# Tuning a minibinder against a DeoR-type domain

The target is an HTH (helix-turn-helix) DeoR-type domain-containing protein from Leptotrichia, possibly just one domain of the full protein.

Target sequence: METLEELQKNDLKVTDILTDKMTDKELQRLKILEEYFEKNNYIDNSEVQKILNVSDSTTRRFLNKLLKNEILEAVGEKKGRKYRMK

The starting design is a 92-residue, three-helix minibinder: HMKLSELIRMVIGLLKAIKSAKSFSEMAKAIIELIKVLESIKRILEEEEKRSKDKKIRKKISIIIIRLRIIIRRLKRFAERVEKEEAKSKSQ

Structure prediction before any mutation:
């Protein structure tokens, strides 16, 4: 009973589900990344920096948003960490 | 075939149904129906994108389609979570 109320109230508000918190610029970057994935199964941080021409910090923030939105999933640990479409 | 305005009205009603659901089963059903409605909206917009001759309009439609894709993925994960909670309550 409390779990249902928690889902309705605290953990996943419906309005929060409808909000991706991504800018139009970030969505355009996602489109570029999706084109990369038409021919590739994985990407790492340095490859994202290269194809988008953005800094390491911008890349980390962008990838974190894609993970939180469940667009990508991480595979492997820090040295071998890669990302794939989820 | 349904018009966009009718589909949007259904979205609003389904969001209310999710918030007021009295069981995991009822909540999951409402989420699944919302996904279907959003997929229908996305299909309508995909057709409009193909038909538009104006690049600025096509870009605006493309952005909305991307946002819908994200919302649909998040709703599918939410439905999975609700179904897992339903299974836990029944197995106890």
């Amino acid at each position: 009973m409390e779990t249902l109320e928690e889902l309705q109230k605290n953990d996943l508000k419906v309005t929060d589900i409808l909000t991706d918190k991504m800018t139009d610029k970030e969505l355009q970057r996602l489109k570029i990344l999706e084109e990369y994935f038409e021919k590739n199964n994985y990407i790492d941080n340095s490859e994202v920096q290269k194809i988008l021409n953005v800094s390491d910090s911008t890349t980390r923030r962008f990838l974190n948003k894609l993970l939180k939105n469940e667009i990508l999933e991480a595979v492997g640990e820090k040295k071998g960490r890669k990302y794939r479409m989820k | 075939h349904m018009k966009l305005s009718e589909l949007i009205r259904m979205v609003i009603g389904l969001l209310k149904a999710i918030k007021s659901a009295k069981s995991f089963s009822e909540m999951a059903k409402a989420i699944i129906e919302l996904i279907k409605v959003l997929e229908s909206i996305k299909r309508i917009l995909e057709e409009e994108e193909k038909r538009s001759k104006d690049k600025k309009i096509r870009k605006k439609i493309s952005i909305i389609i991307i946002r819908l894709r994200i919302i649909i993925r998040r709703l599918k994960r939410f439905a999975e979570r609700v179904e897992k909670e339903e299974a836990k309550s029944k197995s106890q």

The site on the target is mostly helical. It mixes nonpolar residues (L4, L7, V14, I17, L18, L27, L30) with polar and charged ones (Q8, D11, D24, Q28, E34), and extends to I71 and both ends of the chain.

Every structure and outcome here is a model's prediction, not a laboratory measurement. Each candidate is built from the current lead and compared with it. The first lead is the starting design, which the model cannot place reliably on the target.

## 1. R69P, R74V and R81K

All three arginines lie on binder helix 3, with no defined contacts. The mutations yield a looser predicted binder, still without a reliable placement. Proline tends to disrupt helices, which may contribute, but comparisons between such uncertain complexes are weak evidence.

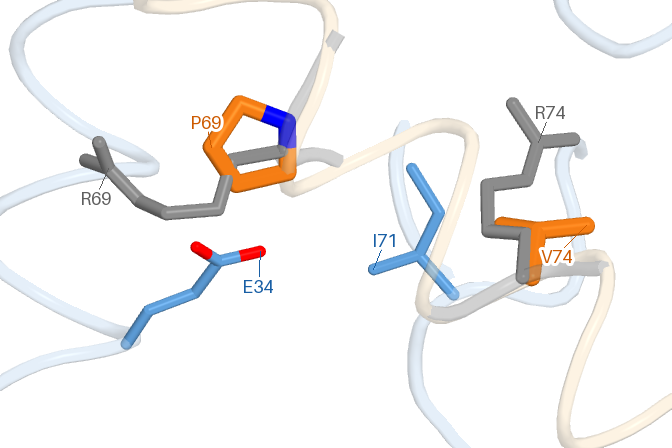
R74V and R69P with target E34 and I71, the old binder overlaid on the new pose; old side chains are gray, new ones orange and target residues blue. Each close-up shows one of several predicted models, with close polar atoms joined by dashes; a bond that most other predictions lack is treated as absent in the text.

## 2. F24M and R67Q

Neither F24, on helix 2, nor R67, on helix 3, has a known partner. Against the current lead, this candidate loses on predicted affinity. It gives up an aromatic ring and a charge, but no settled interface shows whether either matters.

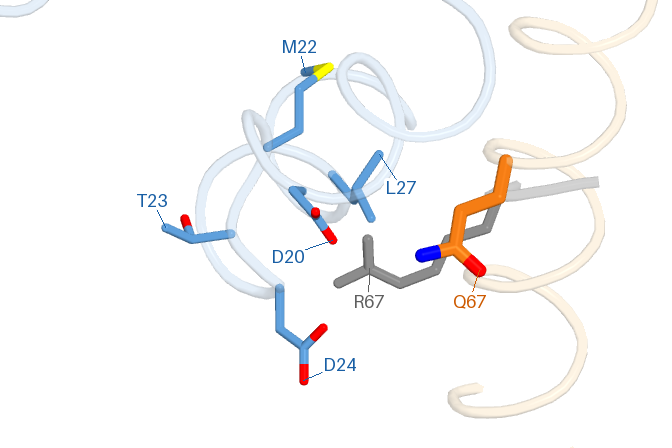
R67Q with target D20, D24 and L27.

## 3. I63F, I70N and R73G

These helix 3 positions also lack assigned contacts. The candidate is probably looser than the current lead, according to the model, and its orientation remains uncertain. Glycine and asparagine are poor helix formers, one possible cost.

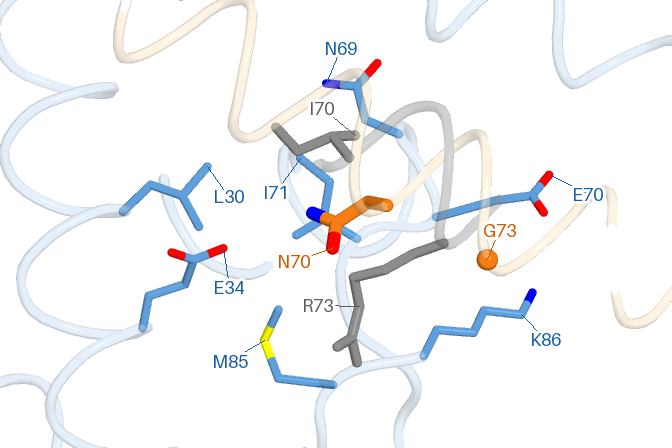
I70N and R73G with target L30, I71 and M85.

## 4. R67K, I71A and E80P

Again the mutations fall on helix 3, where no contacts are established. Predicted binding drops, and no dependable complex emerges. The proline or the loss of isoleucine's nonpolar bulk could be responsible.

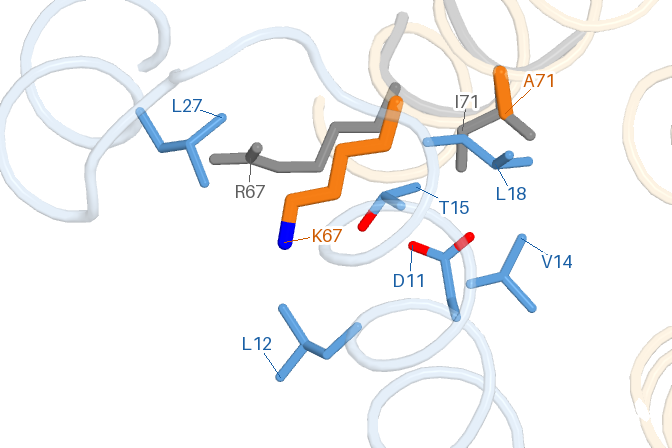
R67K and I71A with target V14, L18 and L27, the old binder overlaid on the new pose.

## 5. R67K

Here R67, with no known partner, becomes lysine on its own, keeping the positive charge. Predicted affinity is compromised. The binder still has no clear position on the target, so contacts offer no explanation.

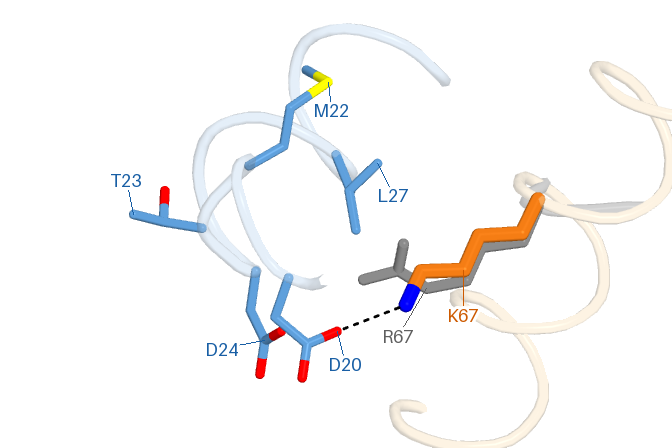
R67K with target D20, D24 and L27.

## 6. L75E, R81A and V82I

These residues sit late in helix 3, their contacts undefined. The mutations reduce predicted affinity and leave the placement unresolved. Replacing leucine with a charged glutamate may be costly, though nothing isolates that change.

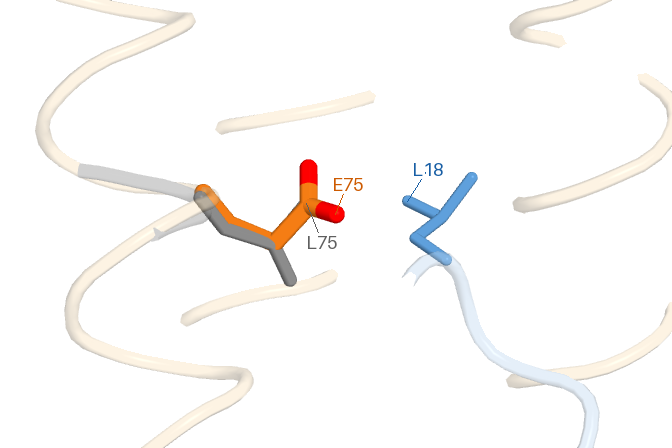
L75E with target L18, the old binder overlaid on the new pose.

## 7. I66V, R67K and E85S

None of these helix 3 residues has an established contact. The mutations yield a tighter predicted binder, which becomes the current lead.

The model now places the binder with confidence. V66 packs against target L27, L30 and K31, K67 lies against L27, and S85 grazes M1, E2 and L7. Since R67K alone scores worse, the gain presumably needs one or both of the other mutations. The smaller valine may let the helices approach more closely, and serine removes a negative charge near target E2.

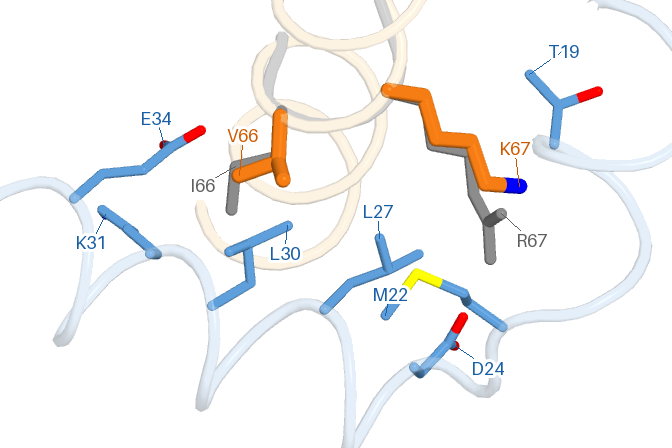
R67K and I66V with target L27, L30 and K31.

## 8. K67Y

Binder K67 rests against target L27. The tyrosine variant loses on predicted affinity, and the model no longer settles on a binding mode. A rigid ring may fit poorly where a slender, flexible chain lies comfortably.

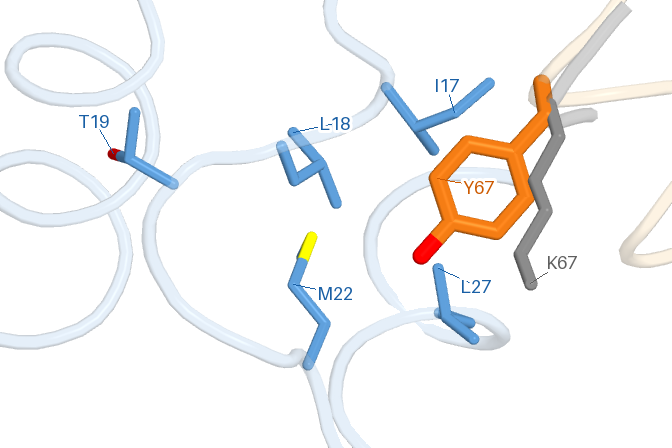
K67Y with target I17, L18 and L27.

## 9. F24Y, M27F and R69K

On helix 2, F24 contacts target T3, L4 and L7, while M27 contacts L4, L7 and Q8. On helix 3, R69 forms a salt bridge with target E34.

The candidate is predicted to be looser than the current lead, and its placement becomes unreliable. Extra bulk may crowd the target's leucines, or the shorter lysine may pair less well with E34.

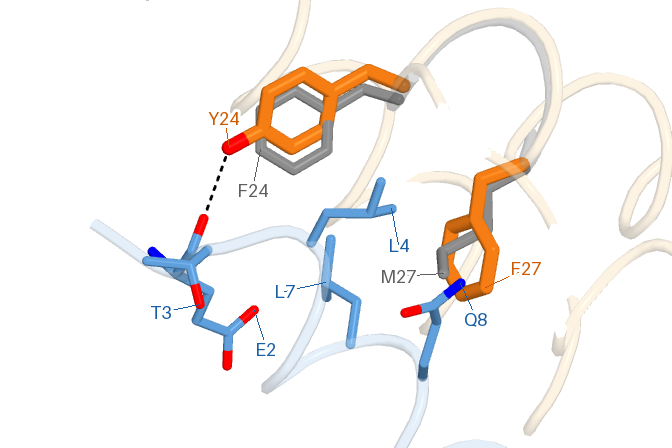
F24Y and M27F with target L4, L7 and Q8.

## 10. K67D and R81Y

Binder K67 contacts target L27. Farther along helix 3, R81 forms salt bridges with target E2 and D11 and leans on L7.

Predicted binding drops sharply, with no trustworthy complex remaining. Both mutations plausibly hurt: aspartate puts a short, charged group beside a leucine, and tyrosine cannot form arginine's salt bridges.

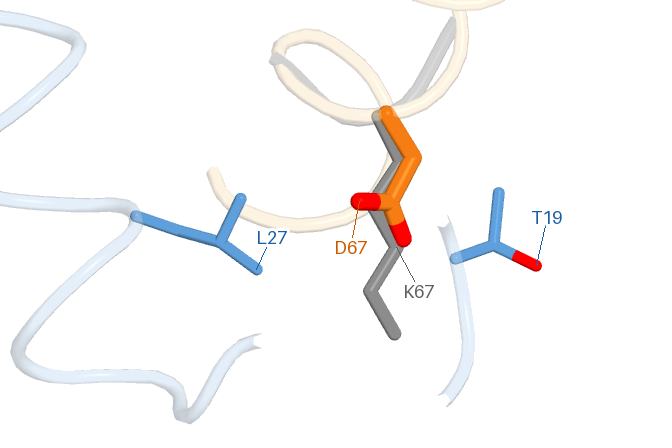
K67D with target T19 and L27, the variant overlaid on the earlier pose.

## 11. S23T and I70V

Binder S23, in a loop, only brushes target L4. Binder I70, on helix 3, packs against target L30 and I71. Predicted affinity is roughly conserved, and the current lead stays.

T23 remains peripheral, while V70 keeps target I71 but loses L30. Binder L15, I63 and K67 gain contacts with target L18, Q28 and D20, respectively. Binder R73 loses target M85, and R74 loses its hydrogen bond to the N69 backbone. These shifts appear to cancel.

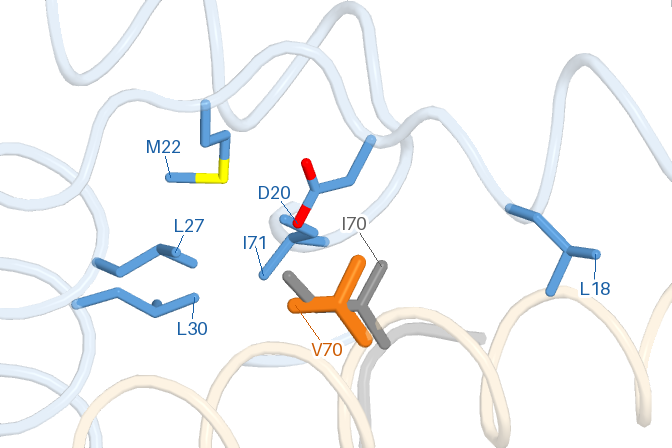
I70V with target L30 and I71.

## 12. K16G and I63N

Binder K16, on helix 1, has no persistent target contact. I63, on helix 3, presses a nonpolar side chain against charged target D24. The mutations greatly enhance predicted affinity, and both pass into the new lead.

N63 hydrogen-bonds to target D24 and Q28 and packs against L27. Binder S62 also gains a hydrogen bond to Q28, although V66 loses L27. An amide suits this polar patch because it can both donate and accept hydrogen bonds. G16 still has no steady contact, making I63N the likelier cause, though it is not tested alone.

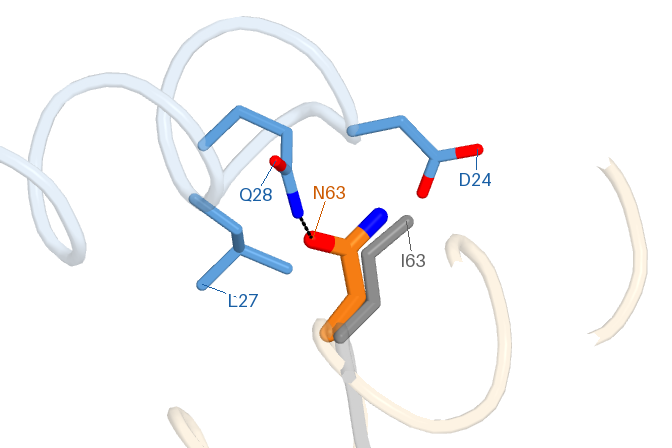
I63N with target D24, L27 and Q28.

## 13. K19R and R77M

Binder K19, on helix 1, contacts target D11 and hydrogen-bonds to Q8 through its backbone. R77, on helix 3, packs against target K86 and hydrogen-bonds to its backbone. The mutations yield a much looser predicted binder.

R19 keeps the Q8 bond and forms a salt bridge with D11, and binder R74 gains contacts with target E70. M77 still touches K86 but loses the hydrogen bond. That loss is the likeliest culprit, and the new salt bridge does not rescue the candidate.

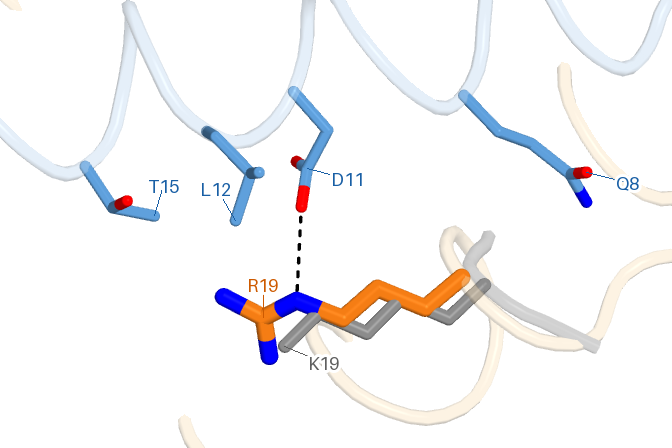
K19R with target Q8 and D11.

## 14. Q92M

Q92, the binder's last residue, skims target M1. The variant roughly ties on predicted affinity and is not kept. Methionine makes the same glancing contact, so this position probably contributes little.

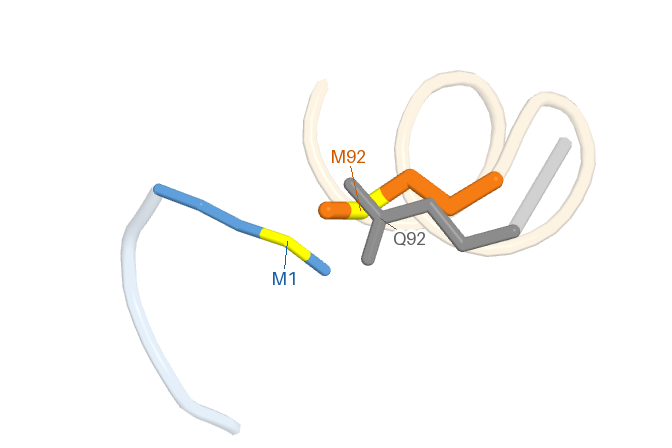
Q92M with target M1.

## 15. V66I and I70K

Binder V66 sits against target L30 and K31. One helical turn away, I70 contacts target I17, L30 and I71.

The model expects this candidate to be far looser than the current lead and cannot place it reliably. Lysine brings a charge into a nonpolar cluster. Isoleucine at 66, shared with the unplaced starting design, may also be too bulky.

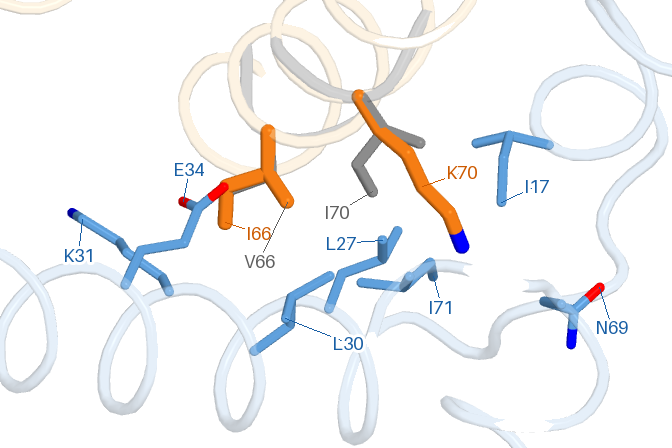
I70K and V66I with target I17, L30, K31 and I71, the variant overlaid on the earlier pose.

## 16. F78L

Binder F78, on helix 3, packs against target L7 and D11. With leucine, predicted binding rises, and this candidate becomes the current lead.

L78 only lightly touches target L7, D11 and V14, but other binder residues gain: K67 reaches target L18, I71 reaches V14, and R74 forms a salt bridge with D16. Removing the ring probably lets the helix seat better, so a mutation can help while making less contact itself.

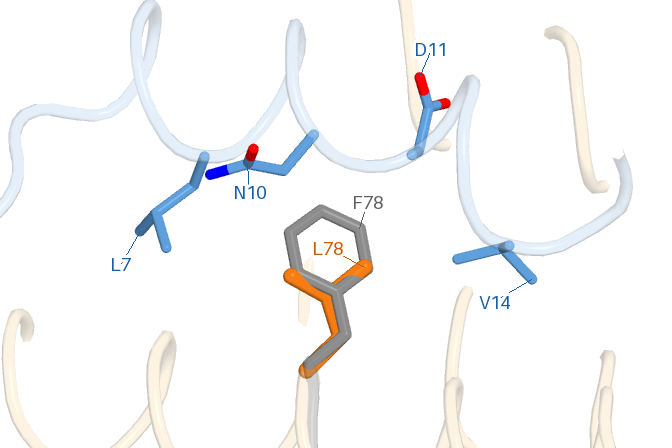
F78L with target L7, D11 and V14.

## 17. V66N, K67S and R81I

Binder V66 contacts target L30 and K31, and K67 lies along I17, L18 and L27. R81 pairs with target E2 and rests on L7.

Predicted affinity is severely compromised, and the binding mode becomes uncertain. Asparagine and serine offer little nonpolar surface, and isoleucine cannot form a salt bridge, so any of the three could contribute.

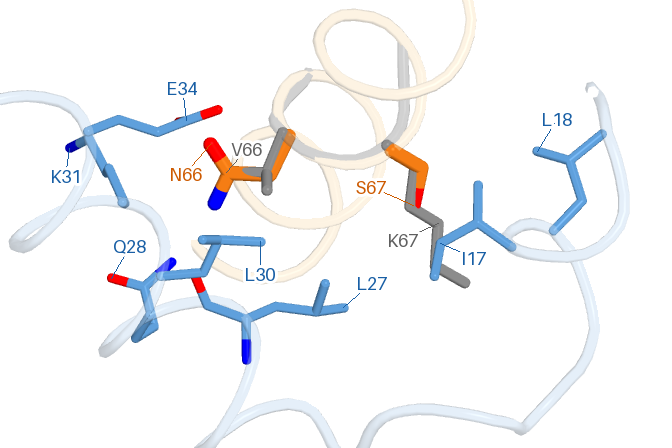
K67S and V66N with target I17, L18, L27 and L30, the variant overlaid on the earlier pose.

## 18. S20N, M27S and I71L

Binder S20, on helix 1, grazes target Q8, and M27 packs against L4, L7 and Q8. Binder I71 contacts target V14, T15, I17 and L18. The mutations greatly reduce predicted affinity.

N20 stays marginal, S27 merely brushes L4, and L71 keeps only V14 and L18. Binder R74 gains target I17 but loses its D16 salt bridge, while K19 loses D11 and K67 loses L18. Thinner packing at both 27 and 71 is the likely cause.

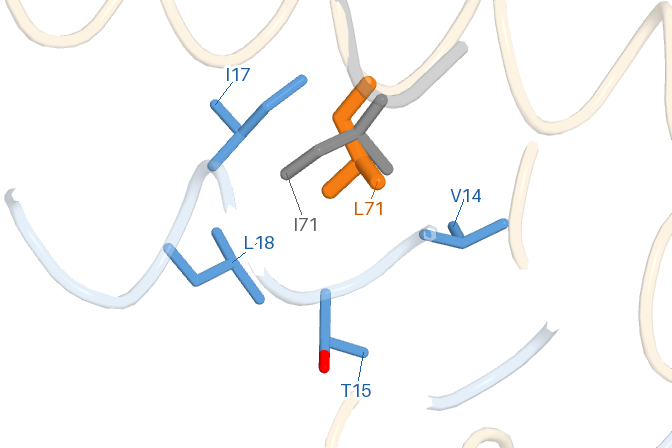
I71L with target V14, T15, I17 and L18.

## 19. L15S

Binder L15, on helix 1, packs against target T15. The mutation yields a looser predicted binder, so the current lead stays.

Serine makes no lasting target contact. Binder K19 also loses target D11, K67 loses L18, and R74 loses a hydrogen bond to the K13 backbone. Leucine's bulk seems to steady the surrounding interface.

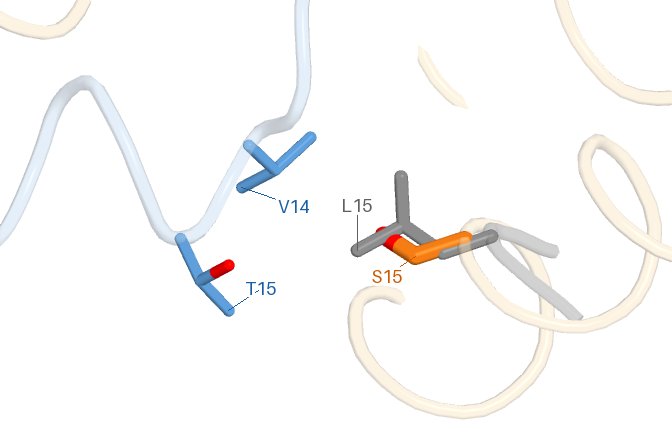
L15S with target V14 and T15.

## The best design

Candidate 16 is the best overall, carrying K16G, I63N, I66V, R67K, F78L and E85S. It has a confidently modelled interface and is predicted to bind far better than the starting design.

Its sequence is: HMKLSELIRMVIGLLGAIKSAKSFSEMAKAIIELIKVLESIKRILEEEEKRSKDKKIRKKISNIIVKLRIIIRRLKRLAERVEKSEAKSKSQ

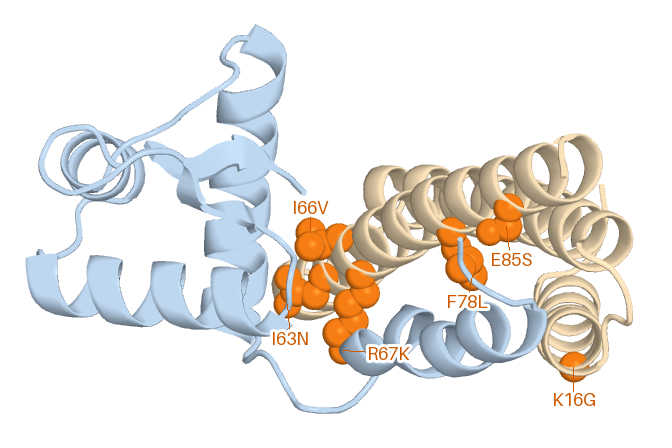
The final complex, with the target pale blue, the binder pale orange and side chains that differ from the start as orange spheres.

## What this target wants

Helix 3 carries most of the modelled interface. The predictions favor compact nonpolar residues at its center: binder V66, I70 and I71 cover target V14, I17, L18, L30 and I71. In this setting they also favor flexible lysine at 67, and leucine over phenylalanine at 78. On the other helices, binder F24 and M27 cover target L4 and L7, and L15 supplies bulk against T15.

Around that core, the predictions favor matched polar groups. Binder N63 and S62 hydrogen-bond to the target's D24 and Q28 patch. Binder R69, R74 and R81 pair with target E34, D16 and E2, respectively, while R73 and R77 hold the K86 backbone and S85 holds that of E2.

The predictions disfavor tyrosine at binder position 67 and serine at 15. Less certainly, because these changes come in groups, they argue against polar or charged residues at 66 and 70, short side chains at 27 and 67, extra bulk at 24 and 27, proline in helix 3, and replacing the interface arginines.